Side-chain changes in a nanobody designed against a DUF4406 domain-containing protein

The starting design is a nanobody that lies against a largely helical face of a DUF4406 domain-containing protein from Bacillota.

Target sequence: MKNIVLCGSMKVKDEIIRIKDILERNGWNVFLPKECMEGLPKLIASRKHFERIINEDNPYILIVNATKNGIENYIGPNSFAEIAFAFFYNKKVYLLNDYYEPYLDELEGWNILPLKGNLDNIK

Starting nanobody: QVQLQESGGGLVQPGGSLRLSCAASGDISPFIFMGWYRQSPGKQRELVATIVLEWLALHVYSVKGRFTISRENAKNAWYLQMNSLKPEDTGVYYCHALEETGAKSWGQGTQVTVSS

Here is the predicted structure of the unmutated complex.
């Protein structure tokens, strides 16, 4: 059984839901950032999501770095914290798309893996 | 552009302690990531500890329980308290900061040597 936690901004929730549906068809147990989707305060929702990253049984982590306001591969501060947290807890971390260039040094140095849109590359 | 300056490195025996300081030339409130990296001889620079979003302190497994990162906004500084030092902790320690915009700053490094 494969567990995967999706991380991403509420501003791209339609993309998160689309990715969830695809992953479920491919046999994944998908965990969503539901707290953020339900309008909880950002800090509280992030705290609950961090706990999911470490408490679920050996989850894969997928960052839904969709285009935001014309900026491709966007990673906001909260998604960056989720990436750092997952990296320090030795989780497999994937980006849905390519690297977000402003954080390239960190993402490459932490071996965060860009799928470039191809969900079949999650190993 | 914020400039970073490390201090507190030196030579210490195994089991000893050092406290590294990173002083920033300006306000550190825009930083989303403030960290300590180290570069051991013959290896690439590796992240050791970080504070993310002002509150999330993270340490790599090899130093967890021995090293503690902290920050002091009033002094525009952050620190690495290193206890129970081992020879494998030897290296050049760099402080690093990342702003939400992607603007980055690196210190010039401070040598830490742990040997009998």
């Amino acid at each position: 059984m494969k567990n995967i936690v999706l991380c991403g901004s509420m501003k791209v929730k339609d993309e998160i839901i689309r990715i969830k549906d695809i992953l479920e068809r491919n046999g994944w147990n998908v965990f969503l950032p539901k707290e953020c989707m339900e309008g909880l305060p950002k800090l509280i929702a992030s705290r609950k999501h961090f706990e999911r990253i470490i408490n679920e049984d050996n989850p894969y982590i997928l960052i839904v770095n969709a285009t935001k306001n014309g900026i491709e591969n966007y990673i906001g501060p909260n998604s960056f914290a989720e990436i750092a947290f997952a990296f320090f807890y030795n989780k497999k971390v994937y980006l849905l798309n390519d690297y977000y260039e402003p954080y390239l040094d960190e993402l490459e140095g932490w071996n965060i893996l860009p799928l470039k849109g191809n969900l079949d590359n999650i190993k | 552009q914020v400039q970073l300056q490390e201090s507190g490195g030196g030579l210490v025996q195994p089991g000893g302690s050092l406290r590294l300081s990173c002083a920033a030339s300006g306000d550190i409130s825009p930083f989303i990531f403030m960290g300590w990296y180290r570069q051991s001889p013959g290896k690439q620079r590796e992240l050791v500890a970080t504070i993310v979003l002002e509150w999330l302190a993270l340490h790599v497994y090899s130093v967890k329980g021995r090293f503690t990162i902290s920050r002091e906004n009033a002094k525009n500084a952050w620190y690495l308290q290193m206890n129970s030092l081992k020879p494998e902790d030897t290296g050049v320690y760099y402080c690093h900061a990342l702003e939400e915009t992607g603007a980055k700053s690196w210190g010039q490094g401070t040598q830490v040597t742990v040997s009998s």

Residues are numbered sequentially along each chain, not by an antibody scheme. All structures and outcomes are computed rather than measured, each effect coming from a comparison of predicted interfaces.

The binder's CDR1 residues Ile32 and Phe33 meet target Phe80. Its CDR2 covers a nonpolar stretch that includes target Ala81, Phe85 and Phe88, the last of which also touches framework residues Leu47 and Val60. CDR3 lies along the more polar target segment from Pro102 to Glu106. Each mutant is made from, and compared with, the best design so far, called the reference. All changes are in the binder.

The Leu98Met mutant is predicted to bind the target more tightly than the starting design. In CDR3, Leu98 touches target Phe80, Tyr103 and Glu106, whereas methionine here touches only the two aromatic residues. Nearby, binder Lys104 gains a salt bridge to target Glu106, binder His96 loses its hydrogen bond to that glutamate, and binder Ile32 shifts from target Phe80 and Tyr103 to Pro77. The flexible, unbranched methionine may let this region settle more favorably. This mutant becomes the reference.

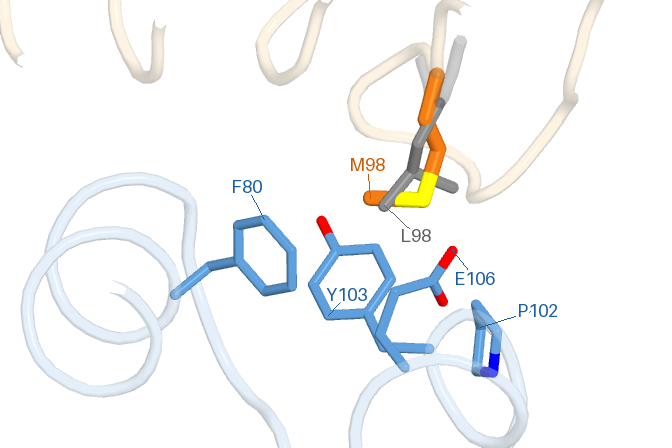
Leu98Met beside target Phe80, Tyr103 and Glu106, with the old side chain in gray, the new one in orange and target residues in blue. Dashes in these pictures mark polar contacts in a single prediction; the text follows the consensus of the predictions, so the two can differ.

For the Leu58Val mutant, the predicted strength of binding shrinks. Leu58 in CDR2 rests against target Ala84, Phe85 and Phe88. The shorter valine keeps both rings but no longer reaches Ala84, and binder Val52 loses target Phe80. This nonpolar patch is probably less well filled, and Leu58 stays.

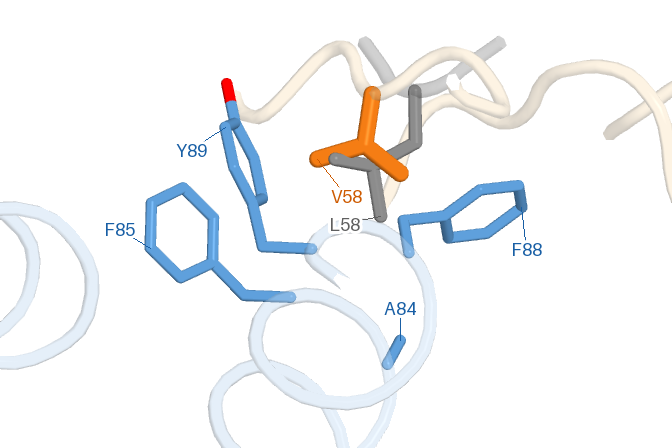
Leu58Val with target Ala84, Phe85 and Phe88.

In the modelled complex, Lys104Arg is an affinity-enhancing change. The CDR3 lysine forms a salt bridge with target Glu106. Arginine keeps it, lies against and pairs with target Asp105, and donates a hydrogen bond to the backbone of target Pro102. Binder Phe33 also gains contact with Glu106. The broad guanidinium group can serve several acceptors at once, which likely suits these adjacent acids. Arg104 joins Met98 in the reference.

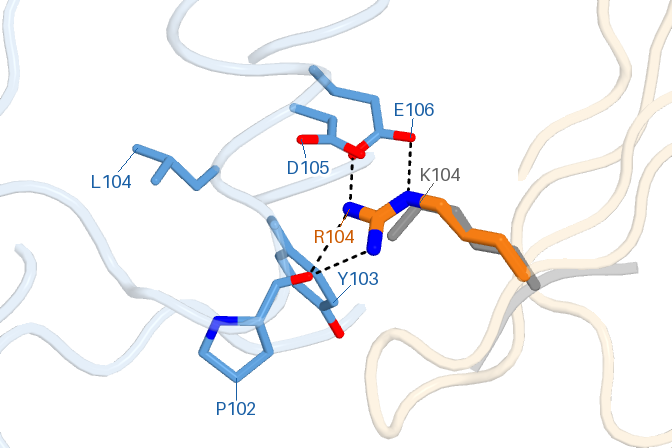
Lys104Arg with target Pro102, Asp105 and Glu106.

Leu53Phe together with Arg104Lys is predicted to weaken the interface greatly. In CDR2, phenylalanine meets the same target residues as leucine: Pro77, Asn78 and Ala81. Lysine retains the salt bridge to target Glu106 but gives up Asp105 and Pro102, and binder Leu47 parts from target Trp110. Undoing the arginine gain plausibly explains some of the loss, while the cost of the larger ring is not separately established. Neither change is kept.

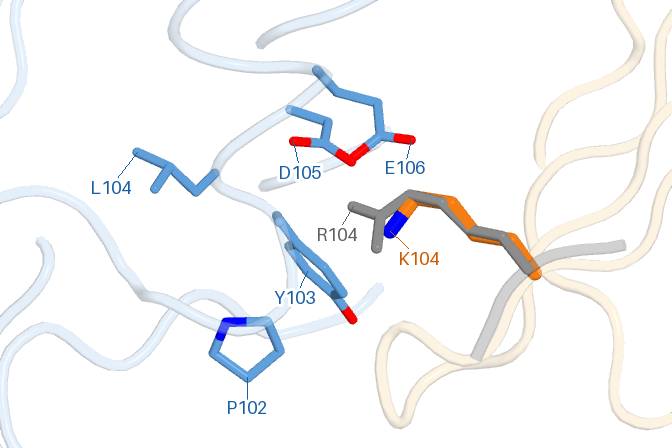
Arg104Lys with target Pro102, Asp105 and Glu106.

Should Leu53Phe and Arg104Gly be adopted, the target is expected to be held far more weakly. The mutant cannot be placed reliably on the target, so its contacts are unknown. Glycine has no side chain to replace the arginine's salt bridges with target Asp105 and Glu106, and it may also loosen CDR3, although Phe53 could contribute. The reference is unchanged.

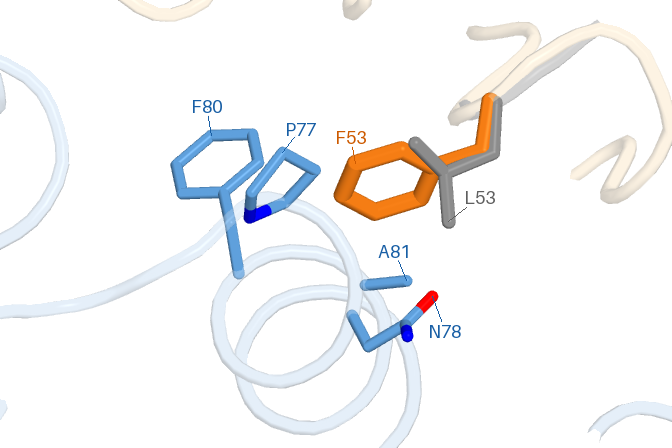
Leu53Phe, laid onto the earlier design's pose, with target Pro77, Asn78 and Ala81.

The Leu53Asn mutant is computed to bind about as tightly as the reference. Asparagine loses the leucine's contacts with target Asn78 and Ala81, but stays against Pro77 and forms a hydrogen bond to its backbone. The polar bond seems to offset the lost packing, suggesting that this position need not be hydrophobic. Leu53 is retained.

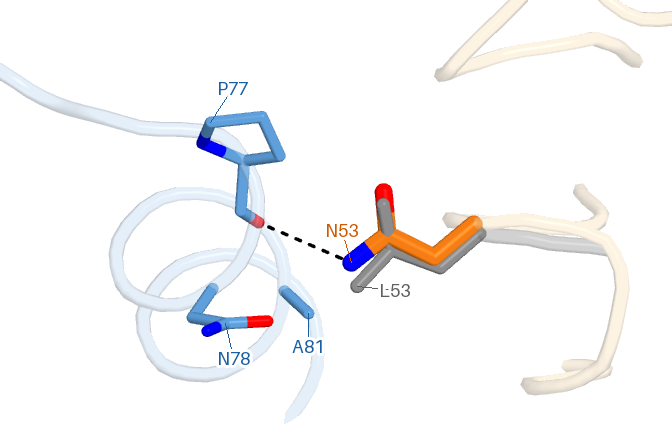
Leu53Asn with target Pro77, Asn78 and Ala81.

For the Gly102Arg mutant, modelled binding strength falls sharply. Binder Gly102 in CDR3 only grazes target Pro102 and Tyr103, and no dependable arrangement emerges with arginine. There may be no room for a long, charged side chain, or the loop may need a backbone shape that glycine adopts easily. Gly102 stays.

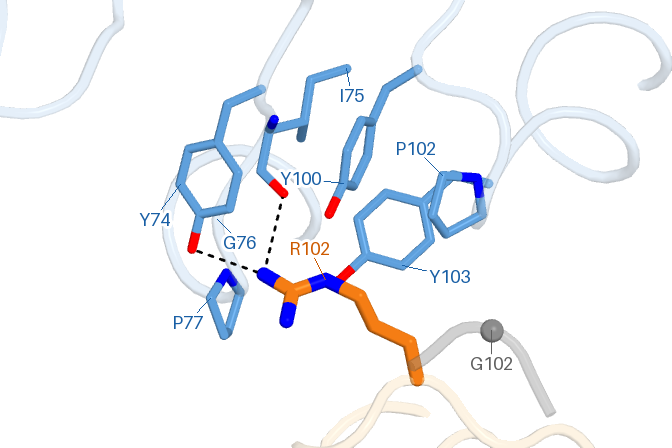
Gly102Arg with target Tyr74, Pro77, Pro102 and Tyr103.

Phe33Ile combined with Val52Ile is predicted to reduce affinity strongly. Phe33 in CDR1 spans target Phe80, Glu106 and Trp110, whereas isoleucine reaches only Phe80. In CDR2, Val52 touches target Phe80 and Ala81, and its replacement keeps only Ala81. Losing a ring that bridges two target aromatics is a plausible cause, but this mutant alone cannot separate the changes. Both are discarded.

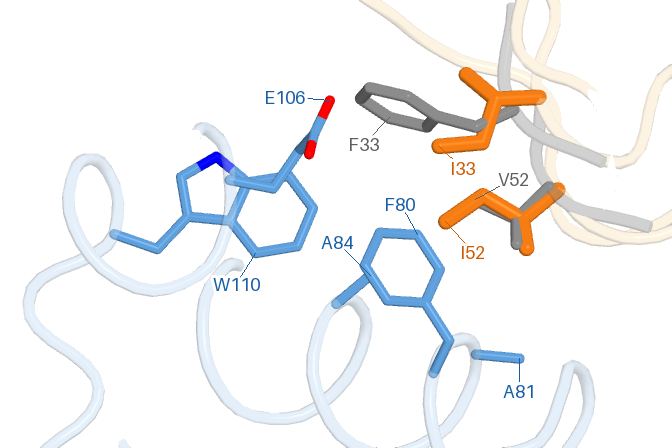
Phe33Ile and Val52Ile with target Phe80, Ala81, Glu106 and Trp110.

By computation, Phe33Arg with Val52Thr greatly weakens the interface. No trustworthy pose is available for comparing contacts. The changes put a charge where a ring met target Phe80 and Trp110, and a hydroxyl where a methyl group was part of the valine facing Phe80 and Ala81. Burying polar groups here is probably costly, even with target Glu106 nearby. The reference stands.

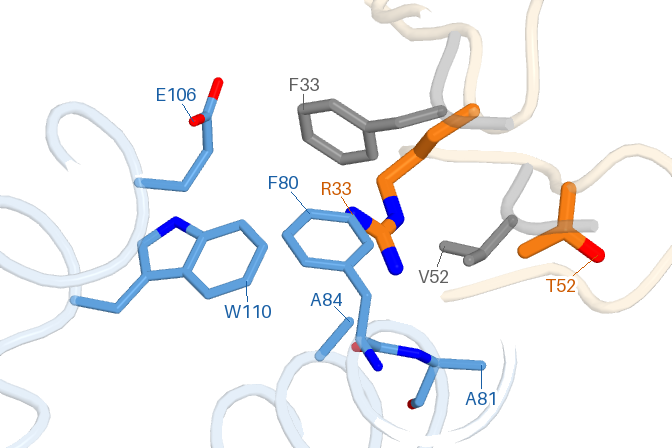
Phe33Arg and Val52Thr, laid onto the earlier design's pose, with target Phe80, Ala81 and Trp110.

With Pro30Arg and Met98Leu in place, the target is expected to be held more weakly. Position 30 in CDR1 makes no lasting target contact as either residue. Leu98 adds target Glu106 to the Phe80 and Tyr103 contacts of methionine, but binder Phe33, Val52 and Leu56 lose target Glu106, Phe80 and Ala81, respectively. The result agrees with the earlier preference for methionine, though removing a proline could also alter CDR1. Neither change is carried forward.

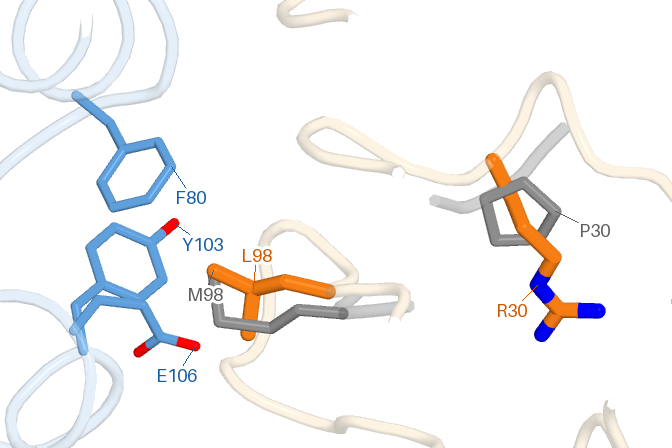
Pro30Arg and Met98Leu with target Phe80, Tyr103 and Glu106.

The Val52Ile mutant is predicted to bind about as tightly as the reference. Like valine, isoleucine touches target Phe80 and Ala81, so the extra carbon appears to fit without benefit. This points to Phe33Ile, alone or in combination, as the source of the large loss when the two changes were paired. Val52 remains.

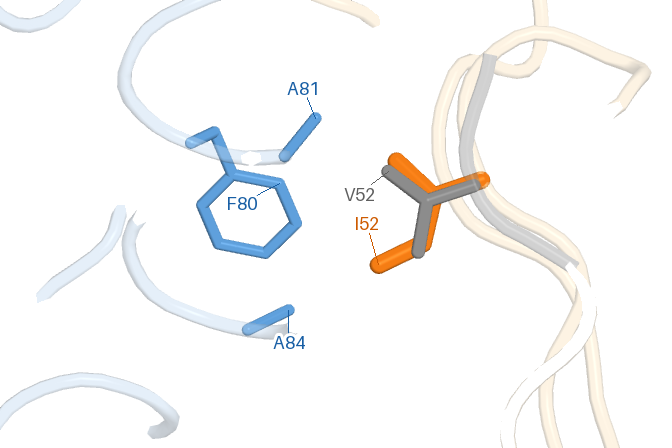
Val52Ile with target Phe80, Ala81 and Ala84.

For the mutant carrying Phe33Tyr and Leu56Phe, computed binding strength drops steeply. Tyrosine preserves the contacts with target Phe80, Glu106 and Trp110. In CDR2, Leu56 lies against target Ala81 and Phe85, while phenylalanine trades Phe85 for Leu43 and Arg47, and the neighboring binder Trp55 loses target Phe50. Added bulk may disturb CDR2 packing, but a penalty for burying the tyrosine hydroxyl cannot be excluded. Both changes are dropped.

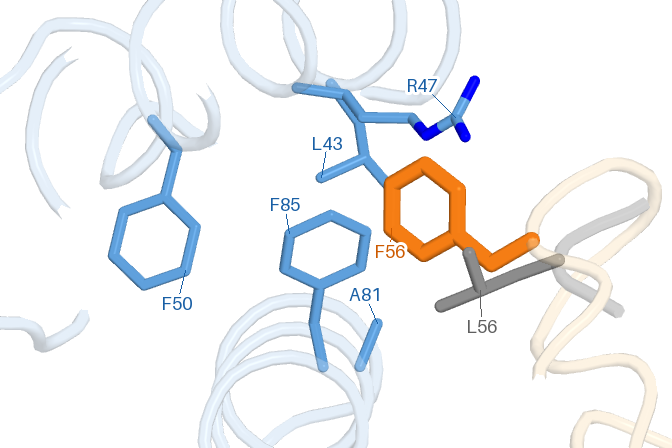
Leu56Phe with target Leu43, Arg47, Phe50, Ala81 and Phe85.

In the modelled complex, Thr101Phe is an affinity-neutral change. Thr101 in CDR3 makes only glancing contact with target Pro102. Phe101 forms a backbone hydrogen bond to target Tyr103, while binder Glu100 loses its own such bond and gains a hydrogen bond to target Tyr74. The bonds appear to be rearranged with little net gain, and the ring finds no steady packing partner. Thr101 is kept.

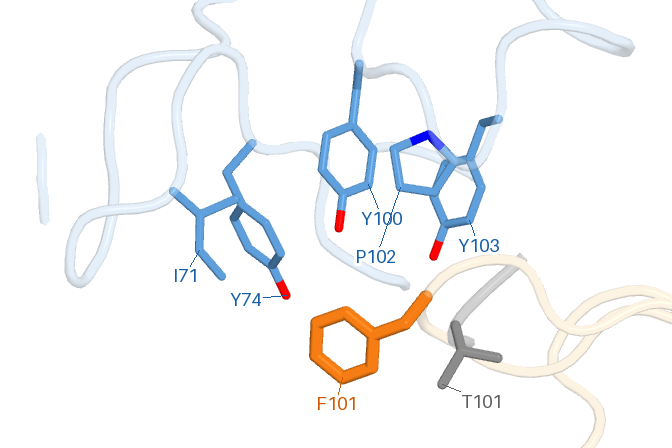
Thr101Phe with target Tyr74, Pro102 and Tyr103.

Ile32Thr together with Phe33Leu is predicted to weaken the interface severely. In the reference, these CDR1 neighbors cover target Pro77, Phe80, Glu106 and Trp110, but the mutant's placement is too uncertain to assign contacts. Both replacements offer less nonpolar surface, which probably suits this ring-rich patch poorly, though neither is tested alone. The reference is retained.

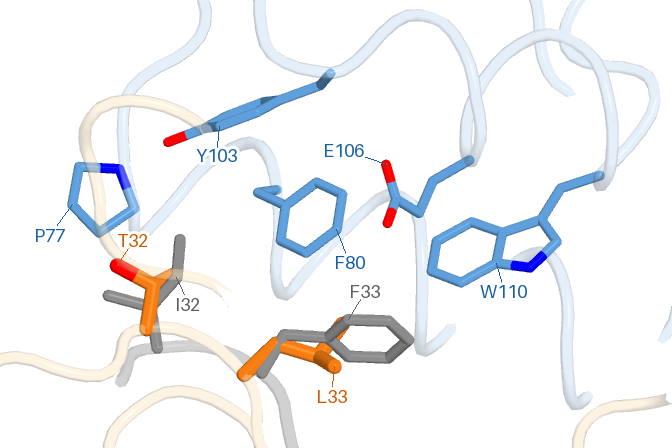
Ile32Thr and Phe33Leu with target Pro77, Phe80 and Trp110.

Should Leu56Gln and Leu58Ile be adopted, the predicted hold on the target becomes far weaker. The two leucines cover target Ala81, Ala84, Phe85 and Phe88, and the mutant finds no well-defined position. Glutamine brings a polar amide to this nonpolar surface, and isoleucine branches close to the backbone, as the unfavorable valine did at position 58. Either could spoil the fit, and both leucines stay.

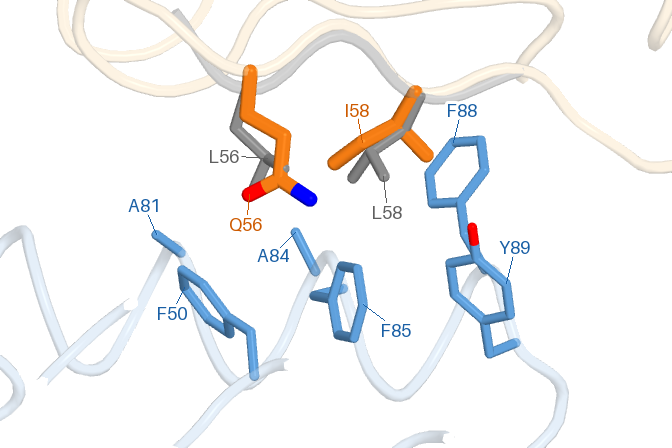
Leu56Gln and Leu58Ile, laid onto the earlier design's pose, with target Ala81, Ala84, Phe85 and Phe88.

The mutant carrying Ile32Phe and Met34Ile is predicted to bind more tightly than the reference. Ile32 touches only target Pro77, whereas phenylalanine also reaches Phe80 and Tyr103, although binder Val52 loses Phe80. Position 34 has no persistent target contact before or after. New aromatic packing is the likelier explanation, but an indirect effect of Ile34 on CDR1 remains possible. Both changes enter the reference.

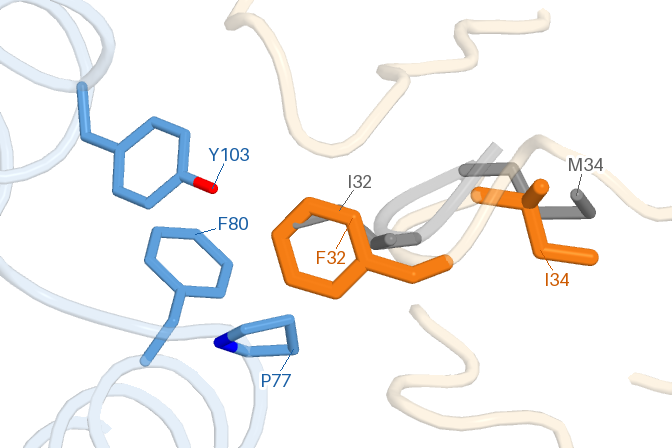
Ile32Phe and Met34Ile with target Pro77, Phe80 and Tyr103.

The best design overall therefore carries Ile32Phe, Met34Ile, Leu98Met and Lys104Arg. Its interface is modelled with confidence, and it is predicted to bind far more tightly than the starting design.

Final nanobody: QVQLQESGGGLVQPGGSLRLSCAASGDISPFFFIGWYRQSPGKQRELVATIVLEWLALHVYSVKGRFTISRENAKNAWYLQMNSLKPEDTGVYYCHAMEETGARSWGQGTQVTVSS

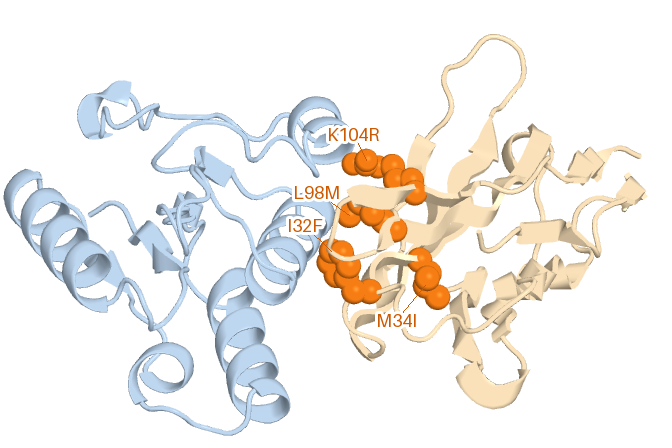
The whole final complex, with the target in pale blue, the binder in pale orange and side chains that differ from the start as orange spheres.

The predictions favor a binder that covers the target's aromatic face with closely fitted nonpolar side chains and meets its acidic edge with arginine. Around target Phe80, Tyr103 and Trp110, they favor phenylalanine at binder position 33, methionine at 98 and phenylalanine at 32, the last tested only alongside Ile34. Leucines at 56 and 58 suit the helical surface from target Ala81 to Phe88, and Arg104 engages both target Asp105 and Glu106. Isoleucine at 52, asparagine at 53 and phenylalanine at 101 are each tolerated without gain.

The predictions argue against shortening binder Leu58, putting arginine in place of Gly102 or giving up Arg104. On the less direct evidence of paired changes, they also disfavor replacing Phe33 and placing a bulkier or polar side chain at position 56.